# Tuning a minibinder against a halobacterial RNase H domain protein

## The starting design

The starting design is a 66-residue helical minibinder that lays its third helix against an RNase H type-1 domain-containing protein from Halobacteria. All structures and binding outcomes here are computed predictions, not assay measurements.

Target: MTPSALGTSLVLSFDGSVRYGPANATPTGAGVGYVVSEGEPLVVGSWAPAAFVSSTHVEYRALVAGARAVAALAEHRDVASLHVRGDAAAVVDAVDPARAGEAGDEVTRRRVAEVRDLFAPIPEVTYRTVSRGRNERAHELARRPHEAGRPE

Starting binder: DDSFDEDLERLKREFREFYEKNPGDPDAQRKFLLKLFKKFARKFGLNEEQYLVTHQELFQYYDDVV

The predicted pose of the binder on its target:
């Protein structure tokens, strides 16, 4: 049998986007984007969080949302491997057990713990920080709430 | 339809009651929401696509409430 007979190989790509006001660094909007794919997209997410925070926290929200989608898909498919991609190195490194320190505030630690719990049933999980050019689909999804409601 | 929408709204109400009684336990909150969702999914016989879409909606709702 080919490797695909041993279960599904998924890729999760995520991105968070924060828009700031022209005069200062105060956030004016946020967007979350993710894609879960098996060669082709299976689940996508794009929305504006009701509360917005720093760029890093929006990236974590995107990752957590994507991780929940992966876990839900795993209820229906035998997921043999998952590859996680994002362009926010601090976030990717924080959730990658091979690179993580236990730094960060309580909210960050809780989000990392949730992601790891959601992925725990998956036998092989790998992580890679990628350039924005290699994360365009997730980036587009994260920007979509900004562009639909916020001409700038 | 009315039964699907009614039960979905009931699910959200039941979750809000649990959340209000357990505000400091996000693990328990998420587990409870998932339990309610799986019961709902079983009742309505959701296929994979419906399961994923409804799951996404409920956890986006959770993120907005929390």
């Amino acid at each position: 049998m080919t490797p695909s007979a041993l279960g599904t190989s998924l890729v999760l790509s995520f991105d968070g986007s924060v828009r700031y006001g022209p005069a200062n660094a105060t956030p004016t909007g946020a967007g979350v984007g993710y894609v879960v794919s098996e060669g082709e997209p299976l689940v996508v997410g794009s929305w504006a969080p009701a509360a917005f925070v720093s760029s890093t926290h929006v990236e974590y929200r995107a990752l957590v949302a994507g991780a929940r989608a992966v876990a839900a898909l795993a209820e229906h498919r035998d997921v043999a491997s998952l590859h996680v991609r994002g362009d926010a190195a601090a976030v990717v490194d924080a959730v990658d057990p091979a690179r993580a320190g236990e730094a960060g505030d309580e909210v960050t630690r809780r989000r990392v713990a949730e992601v790891r719990d959601l992925f725990a049933p998956i036998p092989e999980v790998t992580y890679r920080t990628v350039s924005r050019g290699r994360n365009e689909r997730a980036h587009e999804l994260a920007r979509r709430p900004h562009e639909a409601g916020r001409p700038e | 339809d009315d039964s699907f929408d009614e039960d979905l709204e009931r699910l959200k109400r039941e979750f809000r009651e649990f959340y209000e009684k357990n505000p400091g336990d996000p693990d328990a909150q998420r587990k409870f929401l998932l339990k309610l969702f799986k019961k709902f999914a079983r009742k309505f016989g959701l296929n994979e696509e419906q399961y994923l879409v409804t799951h996404q909606e409920l956890f986006q709702y959770y993120d907005d409430v929390v």

Along helix 3, binder Tyr51, Leu52 and His55 surround target Ala72, while binder Gln60 rests on target Trp47. Four salt bridges join binder to target: Arg30 to Glu114 and Lys38 to Glu75 from helix 2, and Glu48 to Arg77 and Asp63 to Arg68 from helix 3.

Mutations are always in the binder. Each mutant is made from, and compared with, the best design so far, called the incumbent.

## R30Y + H55Q + D63Q + D64Y

Q: How does R30Y + H55Q + D63Q + D64Y fare?

A: It is expected to hurt badly, and no reliable binding pose emerges. Binder Arg30 and Asp63 give up the charges that pair with target Glu114 and Arg68, while His55 and Asp64, the binder's contacts with target Ala72 and Ala50, also change. No single mutation can be blamed.

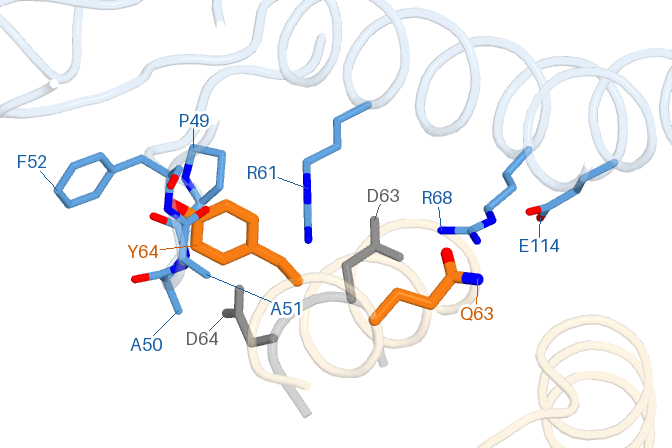
D64Y and D63Q overlaid on the earlier pose near target Ala50, Arg61 and Arg68, with old side chains gray, new ones orange and target residues blue. In every panel, a dashed line is a polar contact in that particular model; the text goes by what most predictions agree on, which may be fewer bonds.

## K38R

Q: What does K38R do?

A: It is superior by the score and becomes the incumbent. Both side chains bridge from helix 2 to target Glu75. Arginine's longer reach and broad guanidinium group may suit that carboxylate better.

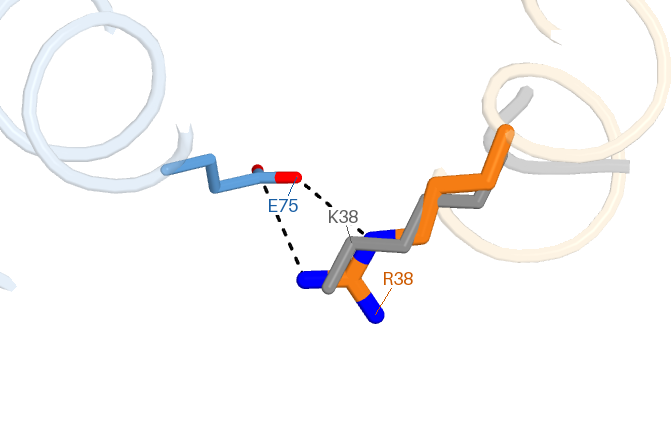
K38R beside target Glu75.

## R30F + F59T + Q60K + D63L

Q: What about R30F + F59T + Q60K + D63L?

A: This mutant is far inferior by the score, with no dependable pose. The binder loses its charged partners for target Glu114 and Arg68, the Phe59 ring that lies against that arginine, and the glutamine on target Trp47. Stripping two contacts from Arg68 may contribute.

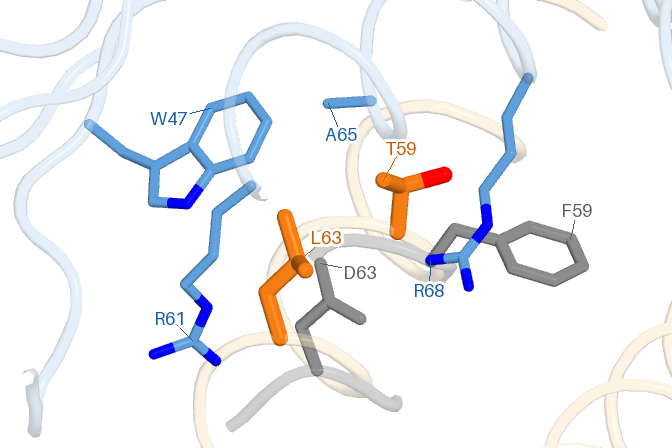
D63L and F59T near target Trp47, Arg61 and Arg68.

## E17A

Q: Does E17A matter?

A: The score is about level, so the incumbent stays. Neither side chain at this helix 1 position steadily touches the target, although binder Asp63 picks up packing on target Trp47.

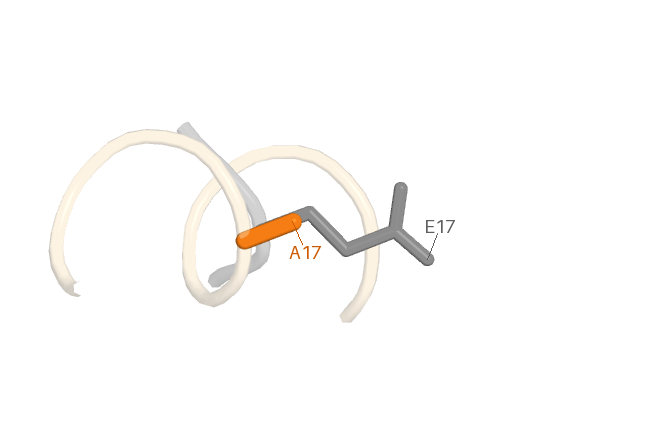
E17A, with no target residue nearby.

## P26Q + E48D + L52K + H55T

Q: Where does P26Q + E48D + L52K + H55T land?

A: Far below the incumbent by the score, with its placement uncertain. Binder Pro26 only grazes the target, but the other mutations affect helix 3. Lysine would bring charge into the hydrophobic patch of target Val43, Ala72 and Leu73, and the shorter aspartate and threonine might miss target Arg77 and Arg68.

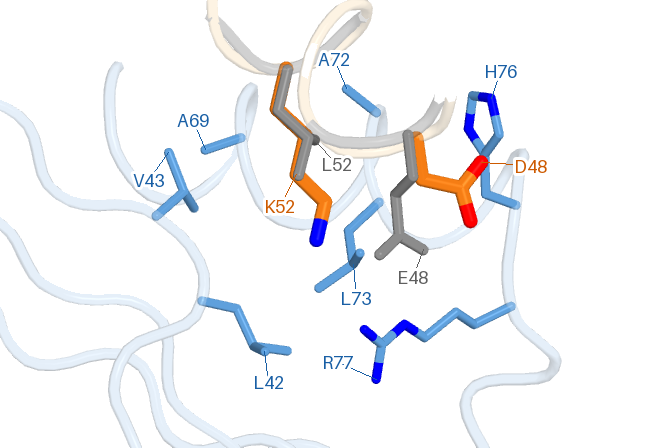
L52K and E48D overlaid on the earlier pose near target Val43, Leu73 and Arg77.

## E14A + G24D + L52V + Q60R

Q: How does E14A + G24D + L52V + Q60R compare?

A: It is expected to help, and all four mutations carry forward. Binder Val52 keeps leucine's contacts with target Val43, Ala72 and Leu73 and adds Ala69, suggesting a snug fit. Binder Arg60 still rests on target Trp47, and positions 14 and 24 make no steady contact.

Elsewhere, binder Arg30 is no longer close to the like-charged target Arg68, and binder Asp64 loses its hold on target Ala50. The credit belongs to the set.

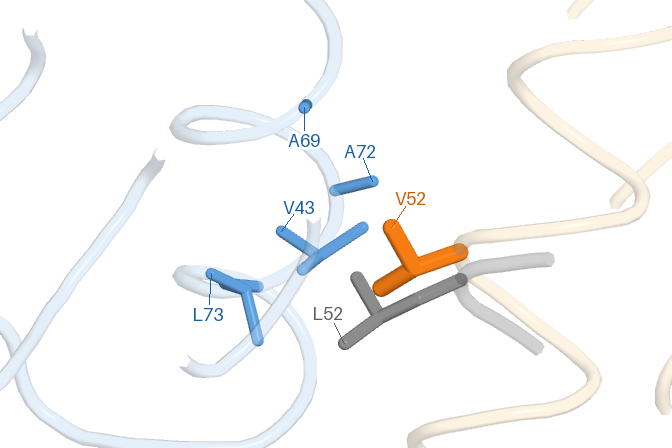
L52V among target Val43, Ala69, Ala72 and Leu73.

## D2E

Q: What follows from D2E?

A: It is expected to make little difference and is not kept. This loop position stays off the target. Small shifts elsewhere, including binder Asp64 settling back on target Ala50, bring no net gain.

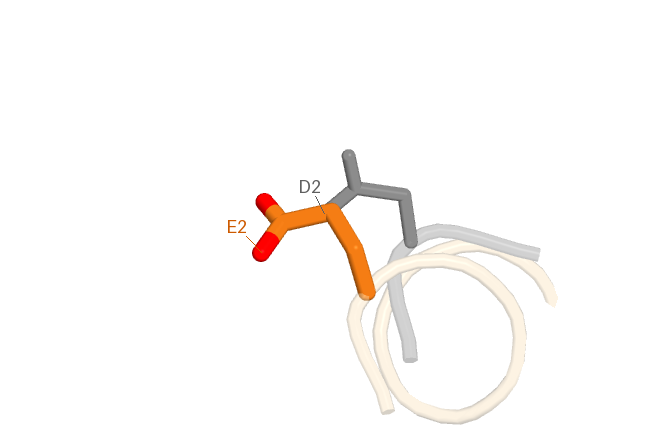
D2E, with no target residue in range.

## D5Q

Q: And D5Q?

A: The score hardly moves, and the incumbent stands. The mutation removes a helix 1 charge that has no steady target partner.

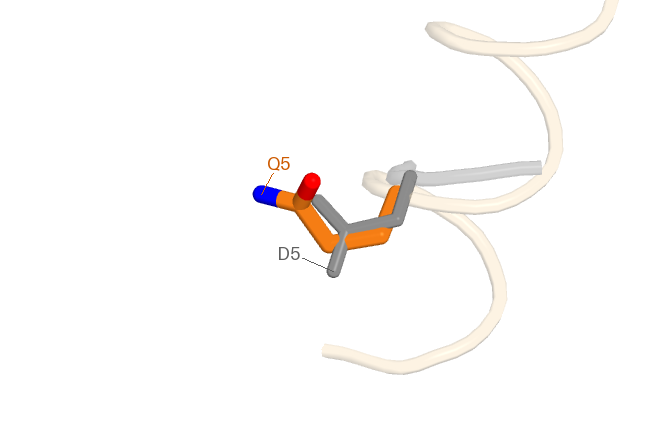
D5Q, with no target residue close by.

## P26F + L34F + R38F + R60L

Q: What is the effect of P26F + L34F + R38F + R60L?

A: It is expected to hurt greatly. Binder Phe26 gains packing on target Arg110, Phe34 only brushes target Glu75, and Leu60 stays on target Trp47. However, the binder's position 38 salt bridge and a Tyr51 hydrogen bond, both to target Glu75, disappear, as does Val52's contact with target Ala69. Extra hydrophobic surface apparently cannot compensate.

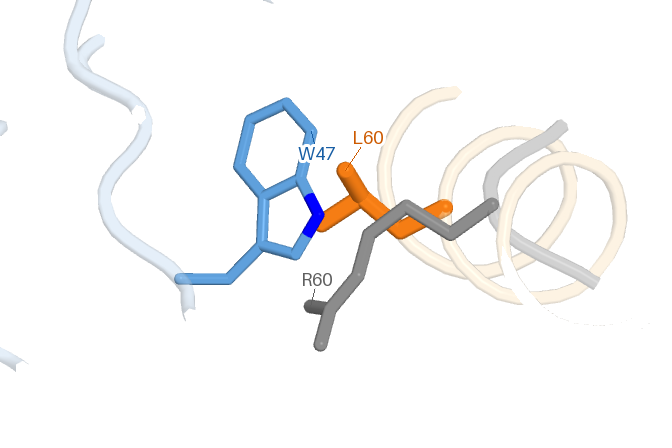
R60L against target Trp47.

## E48R + F59P

Q: How does E48R + F59P perform?

A: By the score it is much inferior, and its pose is unresolved. Binder Arg48 would face target Arg77, turning attraction into repulsion. Proline removes the ring lying on target Arg68 and probably distorts helix 3. Either could be enough.

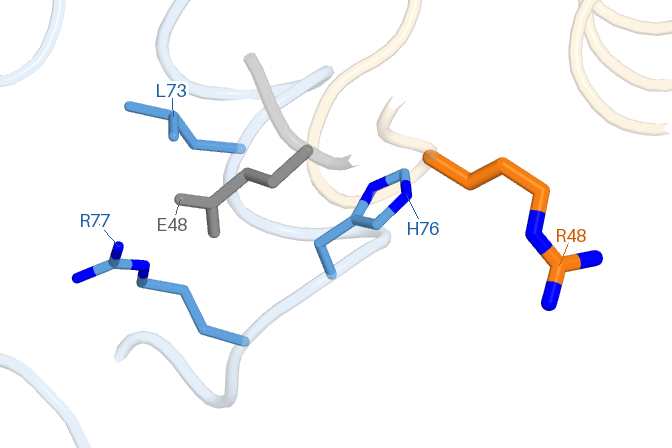
E48R overlaid on the earlier pose near target Leu73, His76 and Arg77.

## R10K

Q: Does R10K change anything?

A: It roughly ties on the score and is dropped. The swap preserves a positive charge on helix 1, without steady target contact before or after.

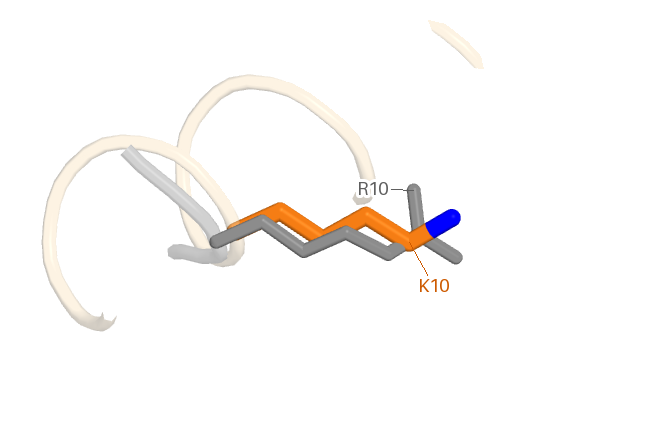
R10K, with no target residue in range.

## Y51W

Q: What happens with Y51W?

A: This one mutation is expected to hurt severely. Tryptophan still covers target Ala72, Glu75 and His76, but tyrosine's hydrogen bond to Glu75 is gone, and binder Val52 leaves target Ala69. The site seems to need tyrosine's hydroxyl, its slimmer shape, or both.

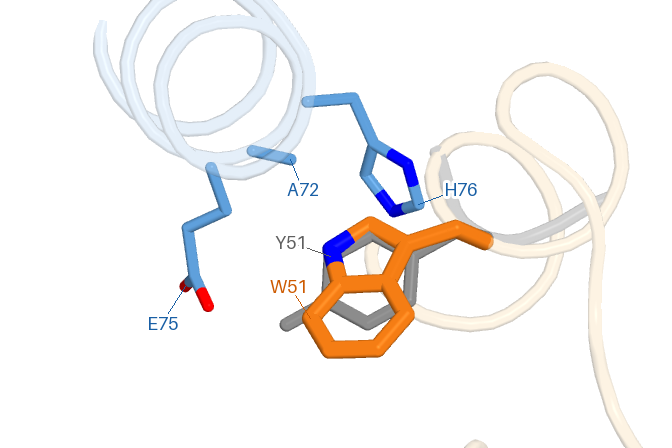
Y51W against target Ala72, Glu75 and His76.

## D27N + G45K

Q: What comes of D27N + G45K?

A: The pair is expected to be neutral and is not adopted. Neither the helix 2 position nor the loop position holds the target steadily. Binder Asp64 gains a salt bridge to target Arg61 and packing on Ala50, perhaps offset by binder Arg30 nearing target Arg68.

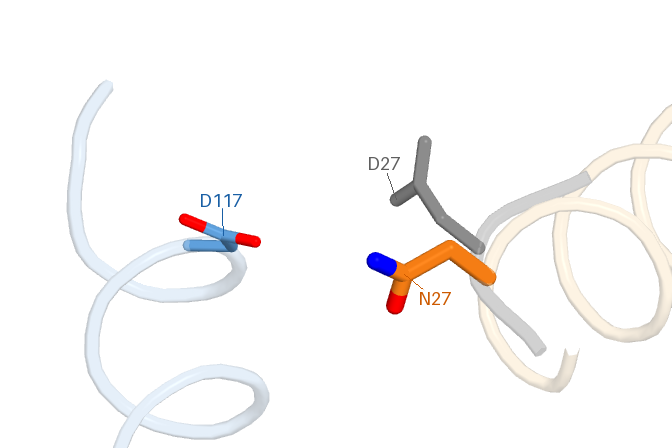
D27N near target Asp117.

## P26Q + Y51F + R60G + D63K

Q: How does P26Q + Y51F + R60G + D63K do?

A: A large setback is expected, with no trustworthy pose. Alongside the peripheral P26Q, the binder loses the hydroxyl serving target Glu75 and the side chain covering target Trp47. Binder Lys63 would also put positive charge where aspartate bridges target Arg61 and Arg68. These effects cannot be separated.

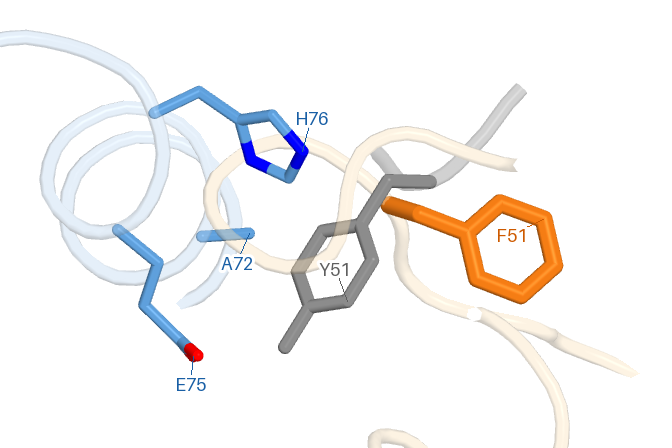
Y51F overlaid on the earlier pose near target Ala72, Glu75 and His76.

## D27N + R30Y + N47T + R60W

Q: Where does D27N + R30Y + N47T + R60W stand?

A: It is about even by the score, so the incumbent remains. Binder Trp60 spreads over target Tyr34, Gly45, Ser46 and Trp47, hydrogen bonding to Tyr34. Binder Tyr30 trades the salt bridge to target Glu114 for packing on Arg68, and Val52 loses target Ala69. Binder Asn27 and Thr47 make no steady contact. Gains and losses may cancel.

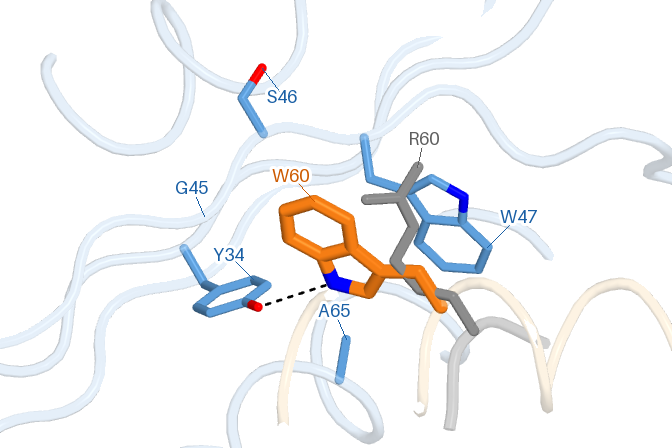
R60W against target Tyr34, Gly45, Ser46 and Trp47.

## R30Q

Q: What does R30Q do?

A: It is inferior by the score. Binder Arg30 lies against target Glu114 and pairs with its charge, whereas glutamine only skims Glu114 and Arg68. Losing the bridge probably costs something when nothing replaces it, while the level-scoring mutant with Tyr30 gains other contacts.

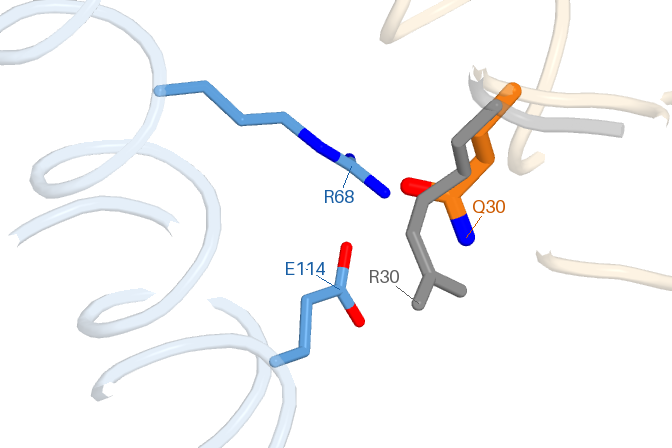
R30Q near target Arg68 and Glu114.

## L46N + N47Q + V52Y + D64M

Q: How does L46N + N47Q + V52Y + D64M turn out?

A: It is expected to hurt substantially, and no convincing pose is found. Binder positions 46, 47 and 64 have only glancing contacts. That makes V52Y the likeliest cause, since tyrosine may overcrowd target Val43, Ala69, Ala72 and Leu73, but it is not tested alone.

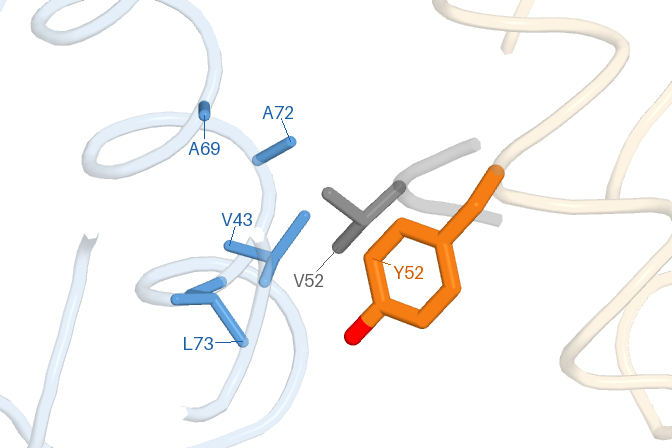
V52Y overlaid on the earlier pose among target Val43, Ala69, Ala72 and Leu73.

## E6R + L11V

Q: What is the result of E6R + L11V?

A: Superior by the score, this mutant becomes the incumbent. Both positions lie in helix 1 and lack steady target contact before and after, so the contacts do not explain the gain.

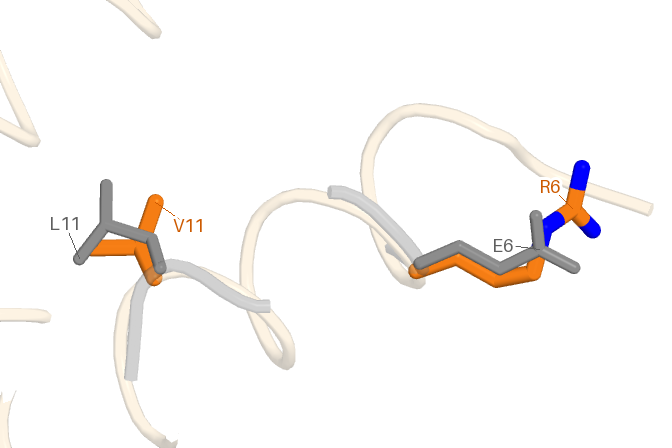
E6R and L11V, with no target residue nearby.

## R38N + Y51H

Q: How does R38N + Y51H compare?

A: The score puts it far behind, and its pose is unreliable, so it is not kept. Both binder partners of target Glu75 become shorter and probably fail to supply the original salt bridge and hydrogen bond.

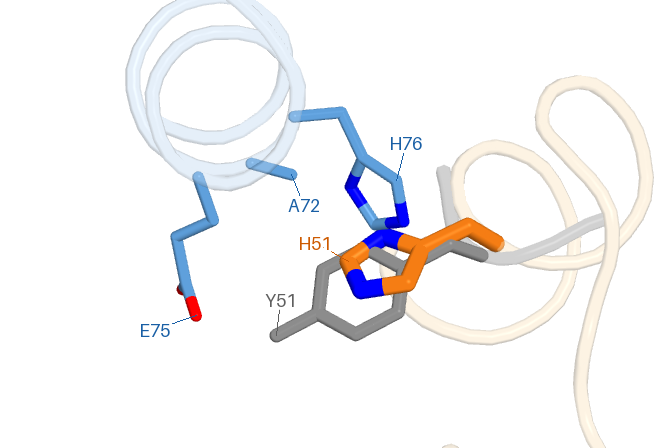
Y51H overlaid on the earlier pose near target Ala72, Glu75 and His76.

## The overall best design

The best design carries E6R + L11V + E14A + G24D + K38R + L52V + Q60R. It is far superior to the start by the score, and its interface is confidently predicted.

Final binder: DDSFDRDLERVKRAFREFYEKNPDDPDAQRKFLLKLFRKFARKFGLNEEQYVVTHQELFRYYDDVV

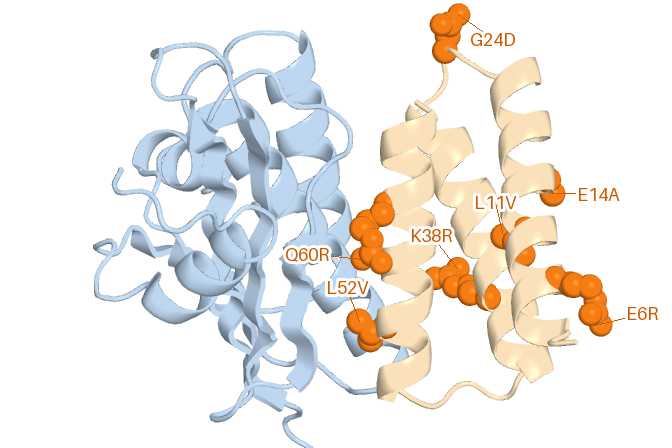
The final complex, with the target pale blue, the binder pale orange and side chains that differ from the start as orange spheres.

## What this target wants

The predictions most clearly favor binder Arg38 and Tyr51, which meet target Glu75 with a salt bridge and a hydrogen bond. Beside them, they favor a compact hydrophobic residue such as Val52 against target Val43, Ala69, Ala72 and Leu73.

They also favor complementary binder charges: Arg30 for target Glu114, Glu48 for target Arg77 and Asp63 for target Arg68, although the latter two are changed only in combinations. Binder His55 and Phe59 supply rings against target Arg68, and the untested Gln56 hydrogen bonds to target Tyr34 and nearby backbone. Binder position 60 appears to accept varied side chains that cover target Trp47.

The predictions disfavor tryptophan at binder position 51 and glutamine at 30. Combined mutants further suggest avoiding charge or bulk at 52, positive charge at 48 or 63, proline within helix 3, and leaving target Glu75 without polar partners.